Researcher: The target is tyrosine--tRNA ligase: MADQLSPDEKLNLITRNLQEVLGEEKVKQVLQERELKVYWGTATTGKPHVAYFVPMSKIADFLKAGCEVTILFADLHAYLDNMKAPWELLELRVKYYEQVIKAMLESIGVPLDKLKFVKGTDYQLSREYTLDVYRLSSMVTEHDAKKAGAEVVKQVEHPLLSGLLYPGLQALDEEYLKVDAQFGGVDQRKIFTLAEKYLPSLGYAKRAHLMNPMVPGLTGAKMSSSEEVLDIRVGKIVSVEKVGRQDHQWSASSDDVC

The starting nanobody, numbered sequentially, is: QVQLVESGGGSVQAGGSLRLSCAASGNTDNLYNMGWFRQAPGKEREGVAALRLIRRRTYYADSVKGRFTVSLDNAKNTVYLQMNSLKPEDTALYYCAASEKFLQDPLEDPGEYDYWGQGTQVTVSA

Modelled complex:
């Protein structure tokens, strides 16, 4: 099916219903020569939620267009957010989310042969990635890091250093996953522009960025979707392990997102 | 699909040098590691030298450190193995390999490599 589509038909399928595209000319250039490589990342700390289908609708469009699609499970981020979760539990969550995502996409009826799954720890603990984090940290200002995280990192009285680091890590993931583009919600925009600004300073190519609209009825107020359950890179996967929270700004929350 | 073609093998006396080449063609954009393995008669295939393409970090077996150098010509998609101070125990069939996985130790397990060349013979006489 995708091999019957022209580059313009592929571009239309890739970009339909997006709120914004940064670097659309790069997408067009790639499509003249090969299939687009796209990644979407998610943390395994969320809870199951009907809003899951919002990003899966676009993932299905990418697969229909013949894109190579990578799903990144941000297991290192999940580990650091929950310092008491053992690695074995995180591995089980990754396997669970993989099966859920496959089932959703199969129910939509798209081919899955160009879909792959990667854990952050597959590469993020390497010497190369670690040195690049330090190199990037020597370039990104505190101001730019705070600005990039303003809509995705919870704003608290005593912010954690991890919140300043995550925009840069998300930028580096574009190189280490060898993609042309990153997909996420429009709340990711400032992280995406940080990536466009700083990846070239490391000698890495700038990527395109594909942004889904925030779904107003599901998130309540769009800025709030960046709180505890929203990972920096992507929309949300809701986890049953969220229960037992003392608070419940998250329990009926449909903040998905992307 | 990636195709790997080795060249540069041959016979040389101990103490001599050879340079092996491995030209990669096809869809090479997804490769993370390229490396050289060797297999002597009656022995298992072992890692010799490898290169992680991101930041071009190099890895060497202890038996070849200081004598062999792996490098990449990115414009030609070609990996080289410069072999100096060759010893008779370096005699083997040398294979180029490439992986689409990010390998923790690119020399440890040949089974982690997705693509292989046909091999080129290196013979070092005493």
């Amino acid at each position: 099916m995708a091999d019957q589509l022209s580059p313009d038909e592929k571009l239309n399928l890739i970009t339909r219903n997006l709120q914004e595209v940064l670097g659309e000319e790069k997408v067009k250039q790639v499509l003249q020569e090969r299939e687009l490589k796209v990644y979407w990342g998610t943390a395994t700390t969320g809870k199951p939620h009907v809003a899951y289908f919002v990003p899966m609708s676009k993932i299905a469009d990418f697969l229909k267009a013949g894109c190579e699609v990578t799903i990144l499970f941000a297991d290192l981020h999940a580990y650091l957010d929950n310092m008491k979760a053992p690695w074995e539990l995180l591995e089980l969550r990754v396997k669970y989310y993989e099966q859920v995502i496959k089932a959703m996409l199969e129910s939509i009826g798209v081919p899955l042969d160009k879909l792959k799954f990667v854990k952050g720890t597959d590469y993020q603990l390497s010497r190369e990635y670690t040195l690049d984090v330090y190199r990037l940290s020597s370039m990104v200002t505190e101001h730019d890091a705070k600005k990039a995280g303003a809509e995705v990192v919870k704003q608290v009285e005593h912010p954690l250093l991890s919140g300043l680091l995550y925009p840069g890590l998300q930028a580096l993931d574009e190189e280490y996953l060898k993609v042309d583009a990153q997909f996420g919600g429009v709340d990711q925009r400032k992280i995406f522009t940080l990536a466009e600004k700083y990846l070239p300073s490391l000698g890495y190519a700038k990527r395109a960025h594909l942004m889904n609209p925030m779904v107003p009825g599901l998130t309540g107020a769009k800025m709030s979707s960046s709180e505890e359950v929203l990972d920096i890179r992507v929309g949300k996967i809701v986890s049953v392990e969220k229960v037992g929270r003392q608070d419940h700004q998250w329990s009926a929350s449909s903040d998905d997102v992307c | 699909q990636v195709q790997l073609v080795e060249s540069g093998g041959g016979s040389v006396q101990a103490g001599g040098s050879l340079r092996l080449s491995c030209a990669a063609s096809g869809n090479t954009d997804n490769l993370y590691n390229m490396g050289w393995f060797r297999q002597a008669p009656g022995k298992e295939r072992e890692g010799v030298a490898a290169l992680r393409l991101i930041r071009r970090r190099t890895y060497y077996a202890d038996s070849v450190k200081g004598r062999f150098t792996v490098s990449l010509d990115n414009a030609k998609n070609t990996v080289y193995l410069q072999m100096n101070s060759l010893k008779p125990e370096d005699t083997a069939l040398y294979y180029c390999a490439a992986s689409e996985k990010f390998l923790q130790d690119p020399l440890e397990d040949p089974g982690e490599y997705d693509y292989w060349g046909q091999g080129t013979q290196v013979t070092v006489s005493a």

Modeller: Every structure and binding outcome here is a computed prediction, not a measurement.

Researcher: Sort D29F/R57E/Y59L into one of three bins: stronger binder, weaker binder, or no change.

Modeller: A far weaker binder, as predicted. In the parent sequence, binder Asp29 forms salt bridges with target Arg34 and Lys37, while binder Arg57 and Tyr59 hold target Glu128 by a salt bridge and a hydrogen bond. The candidate has no reliable pose. Losing those partners and putting an acid near Glu128 probably hurts, though no single mutation can be blamed.

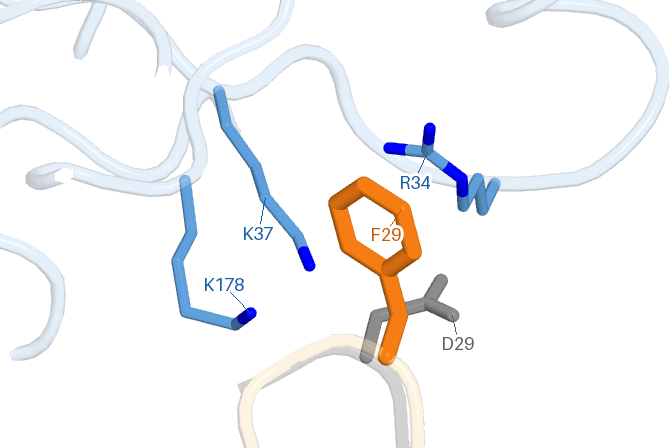
D29F overlaid on the parent's pose near target Arg34, Lys37 and Lys178, with the old side chain gray, the new orange and target residues blue. Each close-up shows one of several predicted models, with close polar atoms joined by dashes; some don't hold up in repeat predictions, and the text doesn't count them.

Researcher: Does D29S/R55I strengthen the binder's hold on the target?

Modeller: No, predicted binding gets much weaker. Binder Arg55 normally pairs with target Asp132 and hydrogen-bonds to Tyr204 and the Leu202 backbone. Isoleucine can do neither, and serine removes the charge at binder position 29, which may explain why no convincing complex emerges.

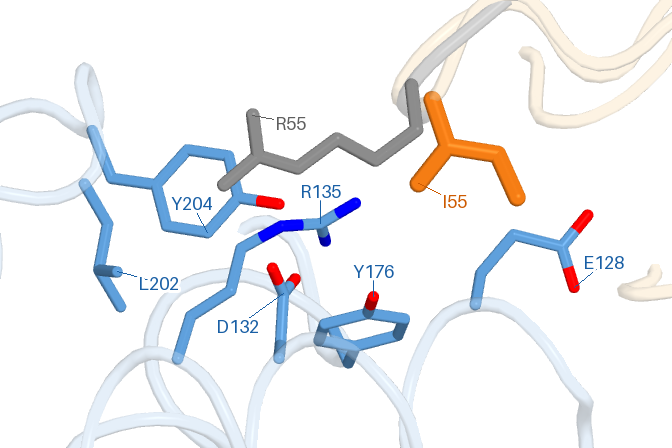
R55I overlaid on the parent's pose near target Asp132, Leu202 and Tyr204.

Researcher: Would L31F/D109E/P110I outcompete the parent sequence for the target?

Modeller: Yes, it is predicted to, and it becomes the parent sequence. Binder residue 31 only grazes target Lys178 as either leucine or phenylalanine, and positions 109 and 110 in CDR3 make no lasting contact before or after. The contacts don't explain this gain.

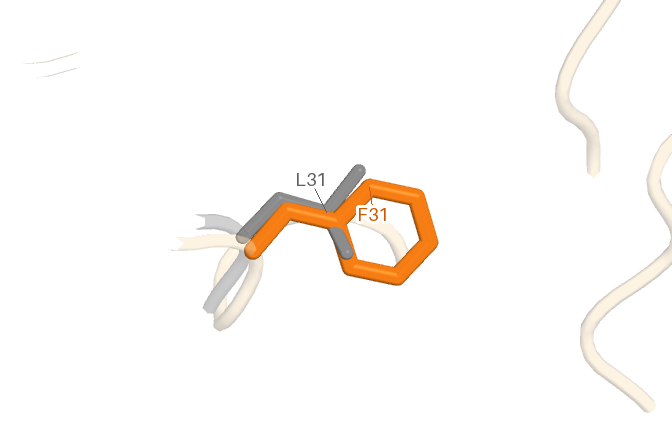
L31F, with no target residue close enough to draw.

Researcher: Does D29W/Y32F favour binding or disfavour it?

Modeller: It strongly disfavours predicted binding, leaving the pose uncertain. Binder Tyr32 lies against target Lys178 and hydrogen-bonds to the Tyr176 backbone. Phenylalanine lacks the hydroxyl likely to make that bond, and tryptophan cannot keep the salt bridge to target Arg34. Either loss could matter.

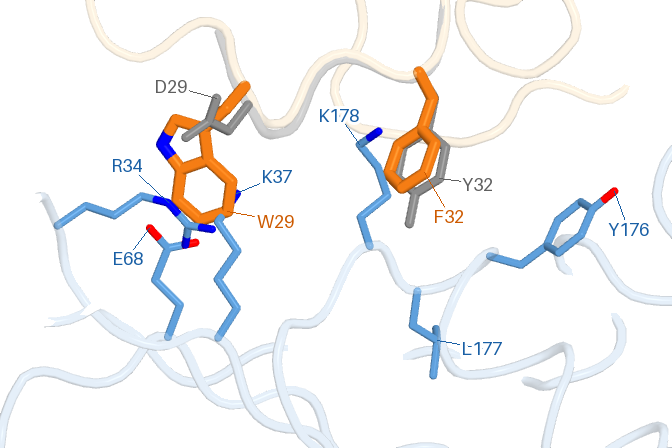
D29W/Y32F overlaid on the parent's pose near target Arg34, Tyr176 and Lys178.

Researcher: What happens to binding if we go with M34V/Q104Y?

Modeller: It improves in the prediction, and both mutations carry forward. Binder Gln104 hydrogen-bonds only to the backbone of target Asp122. Tyrosine instead bonds to the backbones of target Thr121, Tyr123 and Leu125, and rests against these residues, Asp122 and Ser126. Binder position 34 makes no steady contact either way, so the tyrosine is the likelier cause, though this candidate doesn't isolate it.

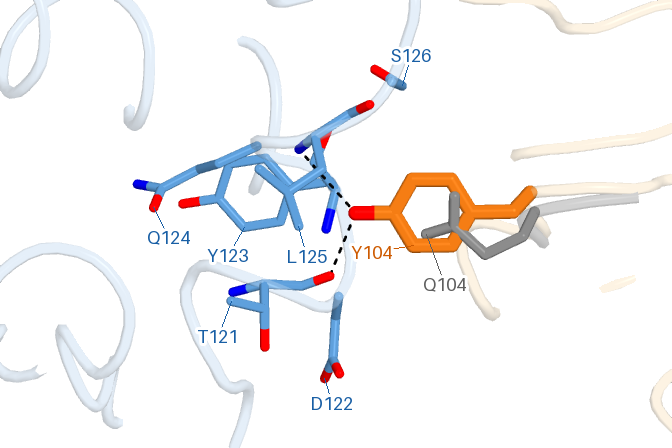
Q104Y beside target residues Thr121 through Ser126.

Researcher: Which bin takes F31L/Y32F/F102H: stronger, weaker or unchanged?

Modeller: Much weaker, by prediction, with no dependable pose. Binder Phe102 nestles against target Tyr123, Ser126 and Tyr176, a largely aromatic patch that may suit polar histidine poorly. The binder also loses its Tyr32 hydroxyl and reverts at position 31, so the causes are entangled.

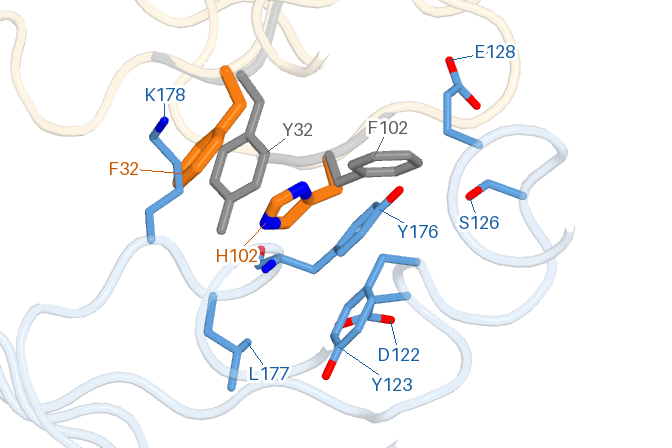
F102H/Y32F overlaid on the parent's pose near target Tyr123, Ser126, Tyr176 and Lys178.

Researcher: Does T28V strengthen the binder's grip?

Modeller: No, predicted binding stays roughly where it is, and the parent sequence keeps Thr28. Neither of these similarly sized side chains steadily touches the target.

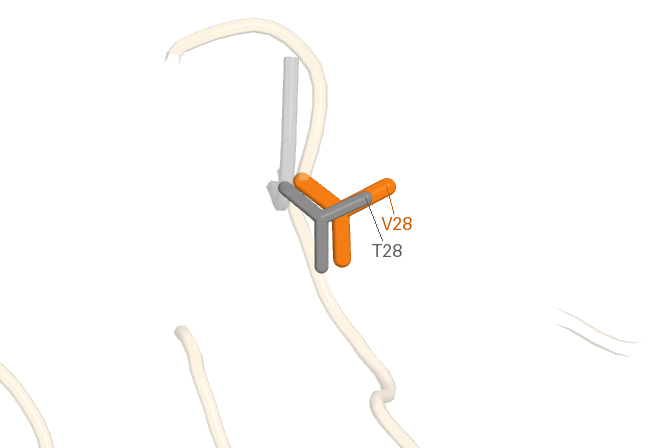
T28V, with no target residue near enough to show.

Researcher: Would R52L/Y104F outcompete the parent sequence?

Modeller: No, it is expected to lose badly, and its placement is unresolved. Leucine cannot reproduce binder Arg52's salt bridge with target Glu128. Phenylalanine keeps the ring of binder Tyr104 but has no hydroxyl to offer the target backbone. Both plausibly contribute.

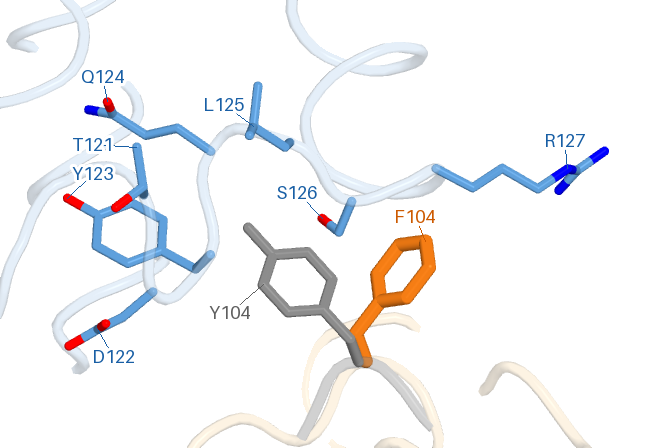
Y104F overlaid on the parent's pose beside target Thr121 through Arg127.

Researcher: Does I54Y favour binding or disfavour it?

Modeller: It heavily disfavours modelled binding. Binder Ile54 sits against target Tyr176, and this mutation alone leaves no credible pose. I infer that the space suits a compact hydrophobic side chain and cannot take a longer ring with a polar tip.

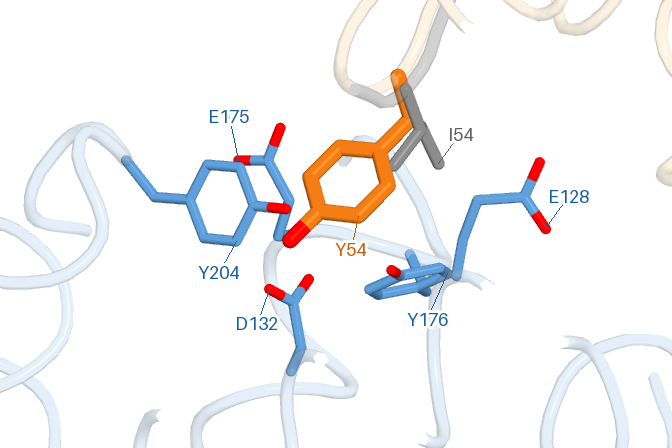
I54Y overlaid on the parent's pose near target Glu175, Tyr176 and Tyr204.

Researcher: What happens with D29N/I54W/F102L?

Modeller: Predicted binding gets far weaker, without a trustworthy pose. Asparagine removes the charge facing target Arg34, and leucine removes the ring against target Tyr123 and Tyr176. Tryptophan may crowd binder position 54, as tyrosine seems to, but the effects can't be separated.

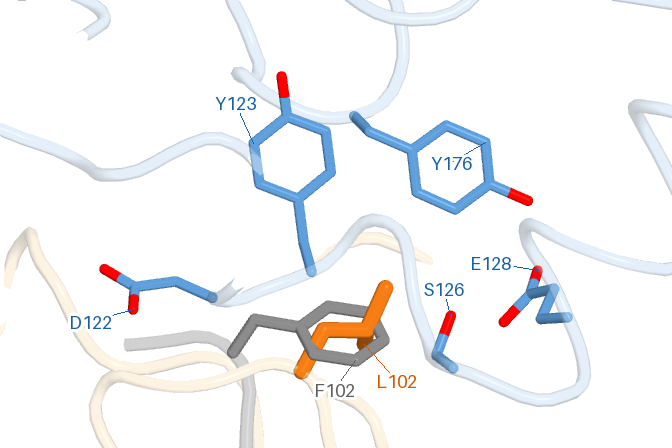
F102L near target Tyr123, Ser126 and Tyr176.

Researcher: Sort Y104H: stronger binder, weaker binder, or no change.

Modeller: A weaker binder in the prediction. Binder His104 keeps none of tyrosine's steady packing or backbone hydrogen bonds along target Thr121 to Ser126, perhaps because it is too short. This single mutation supports a contribution from Tyr104 itself.

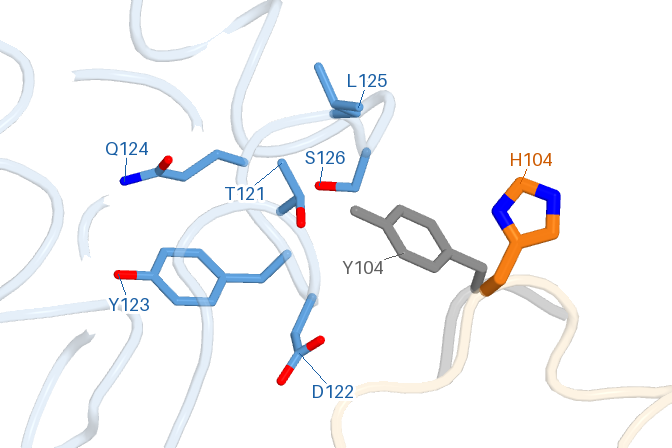
Y104H beside target Thr121 through Ser126.

Researcher: Does D29E/Y32I/Y104H strengthen the hold?

Modeller: No, computed binding is much weaker, and no clear pose remains. Alongside the unfavourable histidine, isoleucine removes the phenol facing target Tyr176 and Lys178. Glutamate preserves the charge opposite target Arg34, although its extra length might fit poorly.

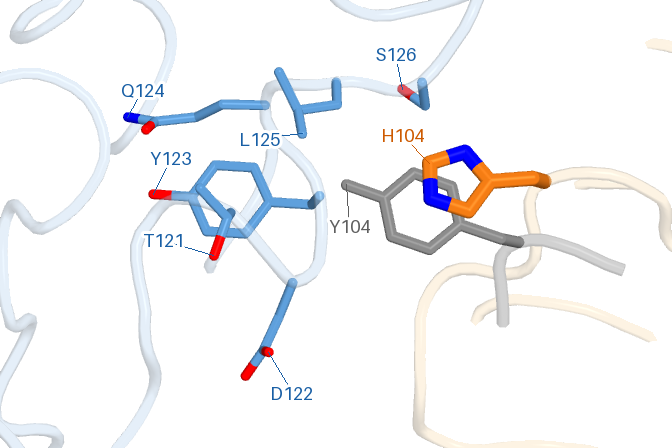
This candidate's Y104H mutation beside target Thr121 through Ser126.

Researcher: Would Y32R outcompete the parent sequence?

Modeller: No, it is predicted to lose by a wide margin, with no settled pose. Binder Tyr32 appears important in its own right. Arginine probably cannot mimic its packing and its bond to the target Tyr176 backbone, and would bring positive charge near target Lys178.

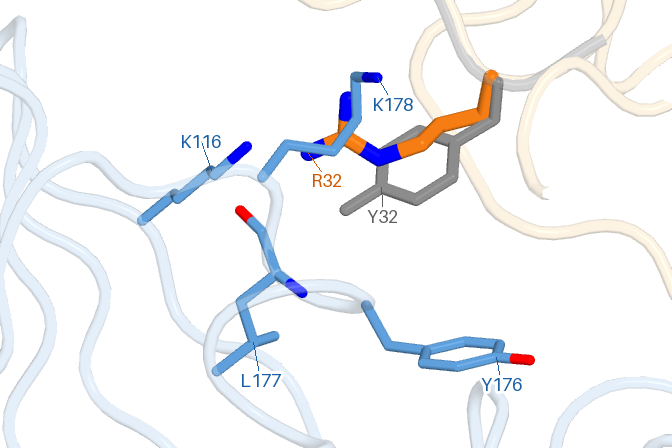
Y32R overlaid on the parent's pose near target Lys116, Tyr176 and Lys178.

Researcher: Does Y32L/R55Y/Y59E favour binding or disfavour it?

Modeller: It sharply disfavours predicted binding, and the complex is ill defined. The binder gives up Tyr32 and the Arg55 charge that pairs with target Asp132, while its new Glu59 could repel target Glu128. Any of these might be responsible.

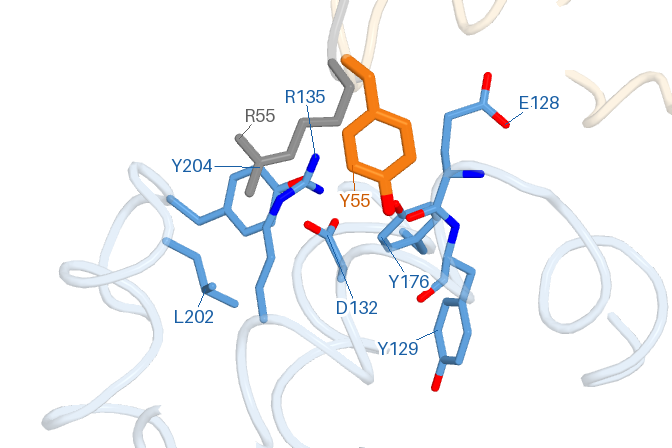
R55Y overlaid on the parent's pose near target Asp132, Arg135 and Tyr204.

Researcher: What happens if we go with Y59F?

Modeller: Predicted binding improves, making this the parent sequence. Binder Tyr59 hydrogen-bonds to target Glu128, whereas Phe59 hardly reaches it, and binder Arg55 now packs against that glutamate. The hydroxyl may be dispensable because binder Arg52 and Arg57 already pair with Glu128. The new packing may account for the gain.

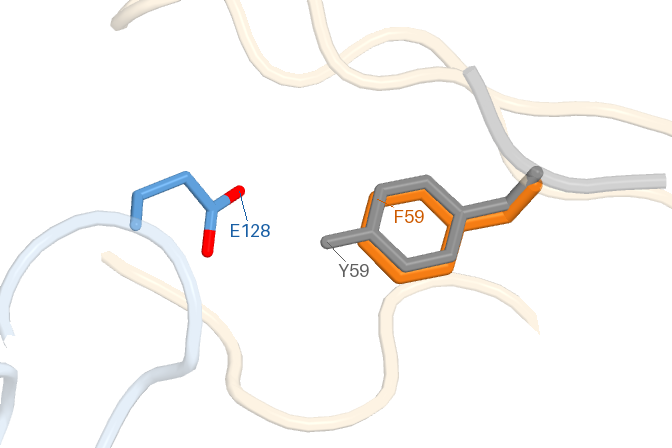
Y59F beside target Glu128.

Researcher: Which bin for R57Y/F102Y: stronger, weaker or unchanged?

Modeller: Far weaker, as modelled, with no reliable placement. Binder Arg57 lies against target Arg127 and Glu128, and tyrosine cannot keep its salt bridge to the latter. Binder position 102 gains a hydroxyl that may fit badly against target Tyr123 and Tyr176. Neither effect is isolated.

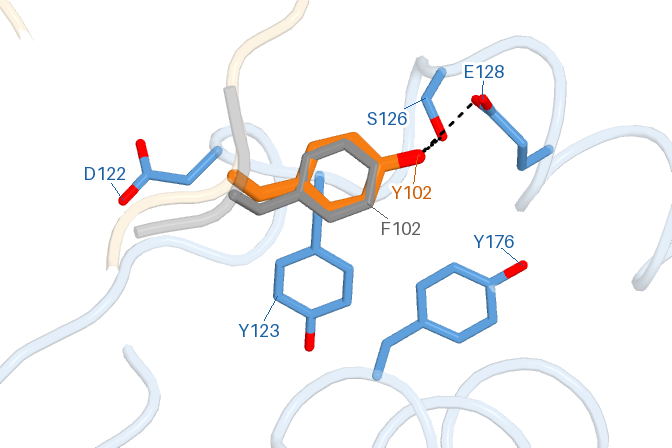
F102Y near target Tyr123, Ser126 and Tyr176.

Researcher: Which candidate is best overall?

Modeller: The one carrying L31F/M34V/Y59F/Q104Y/D109E/P110I. It is predicted to bind far better than the start, with moderate confidence in its interface: QVQLVESGGGSVQAGGSLRLSCAASGNTDNFYNVGWFRQAPGKEREGVAALRLIRRRTFYADSVKGRFTVSLDNAKNTVYLQMNSLKPEDTALYYCAASEKFLYDPLEEIGEYDYWGQGTQVTVSA

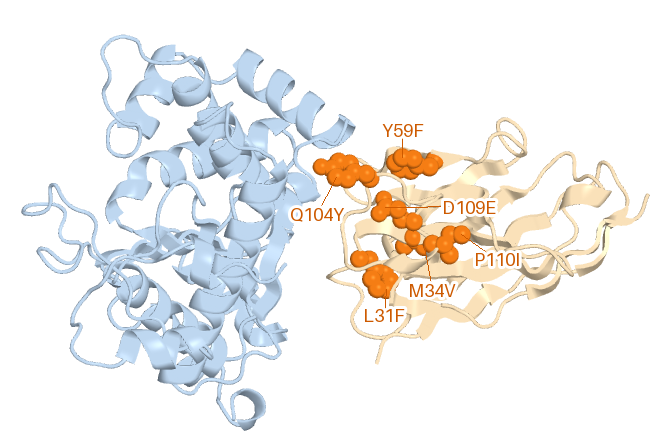
The final complex, with the target pale blue, the binder pale orange and side chains that differ from the start as orange spheres.

Researcher: What does this target want from a binder?

Modeller: The predictions favour tyrosines at binder positions 32 and 104, combining packing with hydrogen bonds to the target backbone, and compact, hydrophobic Ile54 against target Tyr176. Single mutations support these choices, along with phenylalanine over tyrosine at binder position 59.

They also favour keeping binder Phe102 on the aromatic patch and matching charges: binder Arg52 and Arg57 with target Glu128, binder Arg55 with target Asp132, and binder Asp29 with target Arg34. That evidence comes only from combined mutations. Binder Asn30 hydrogen-bonds to target Lys37 and Glu68, but is never varied.

In the binder, the predictions argue against a bulky ring at 54, arginine at 32, histidine at 104 and, more tentatively, removing or reversing the paired charges.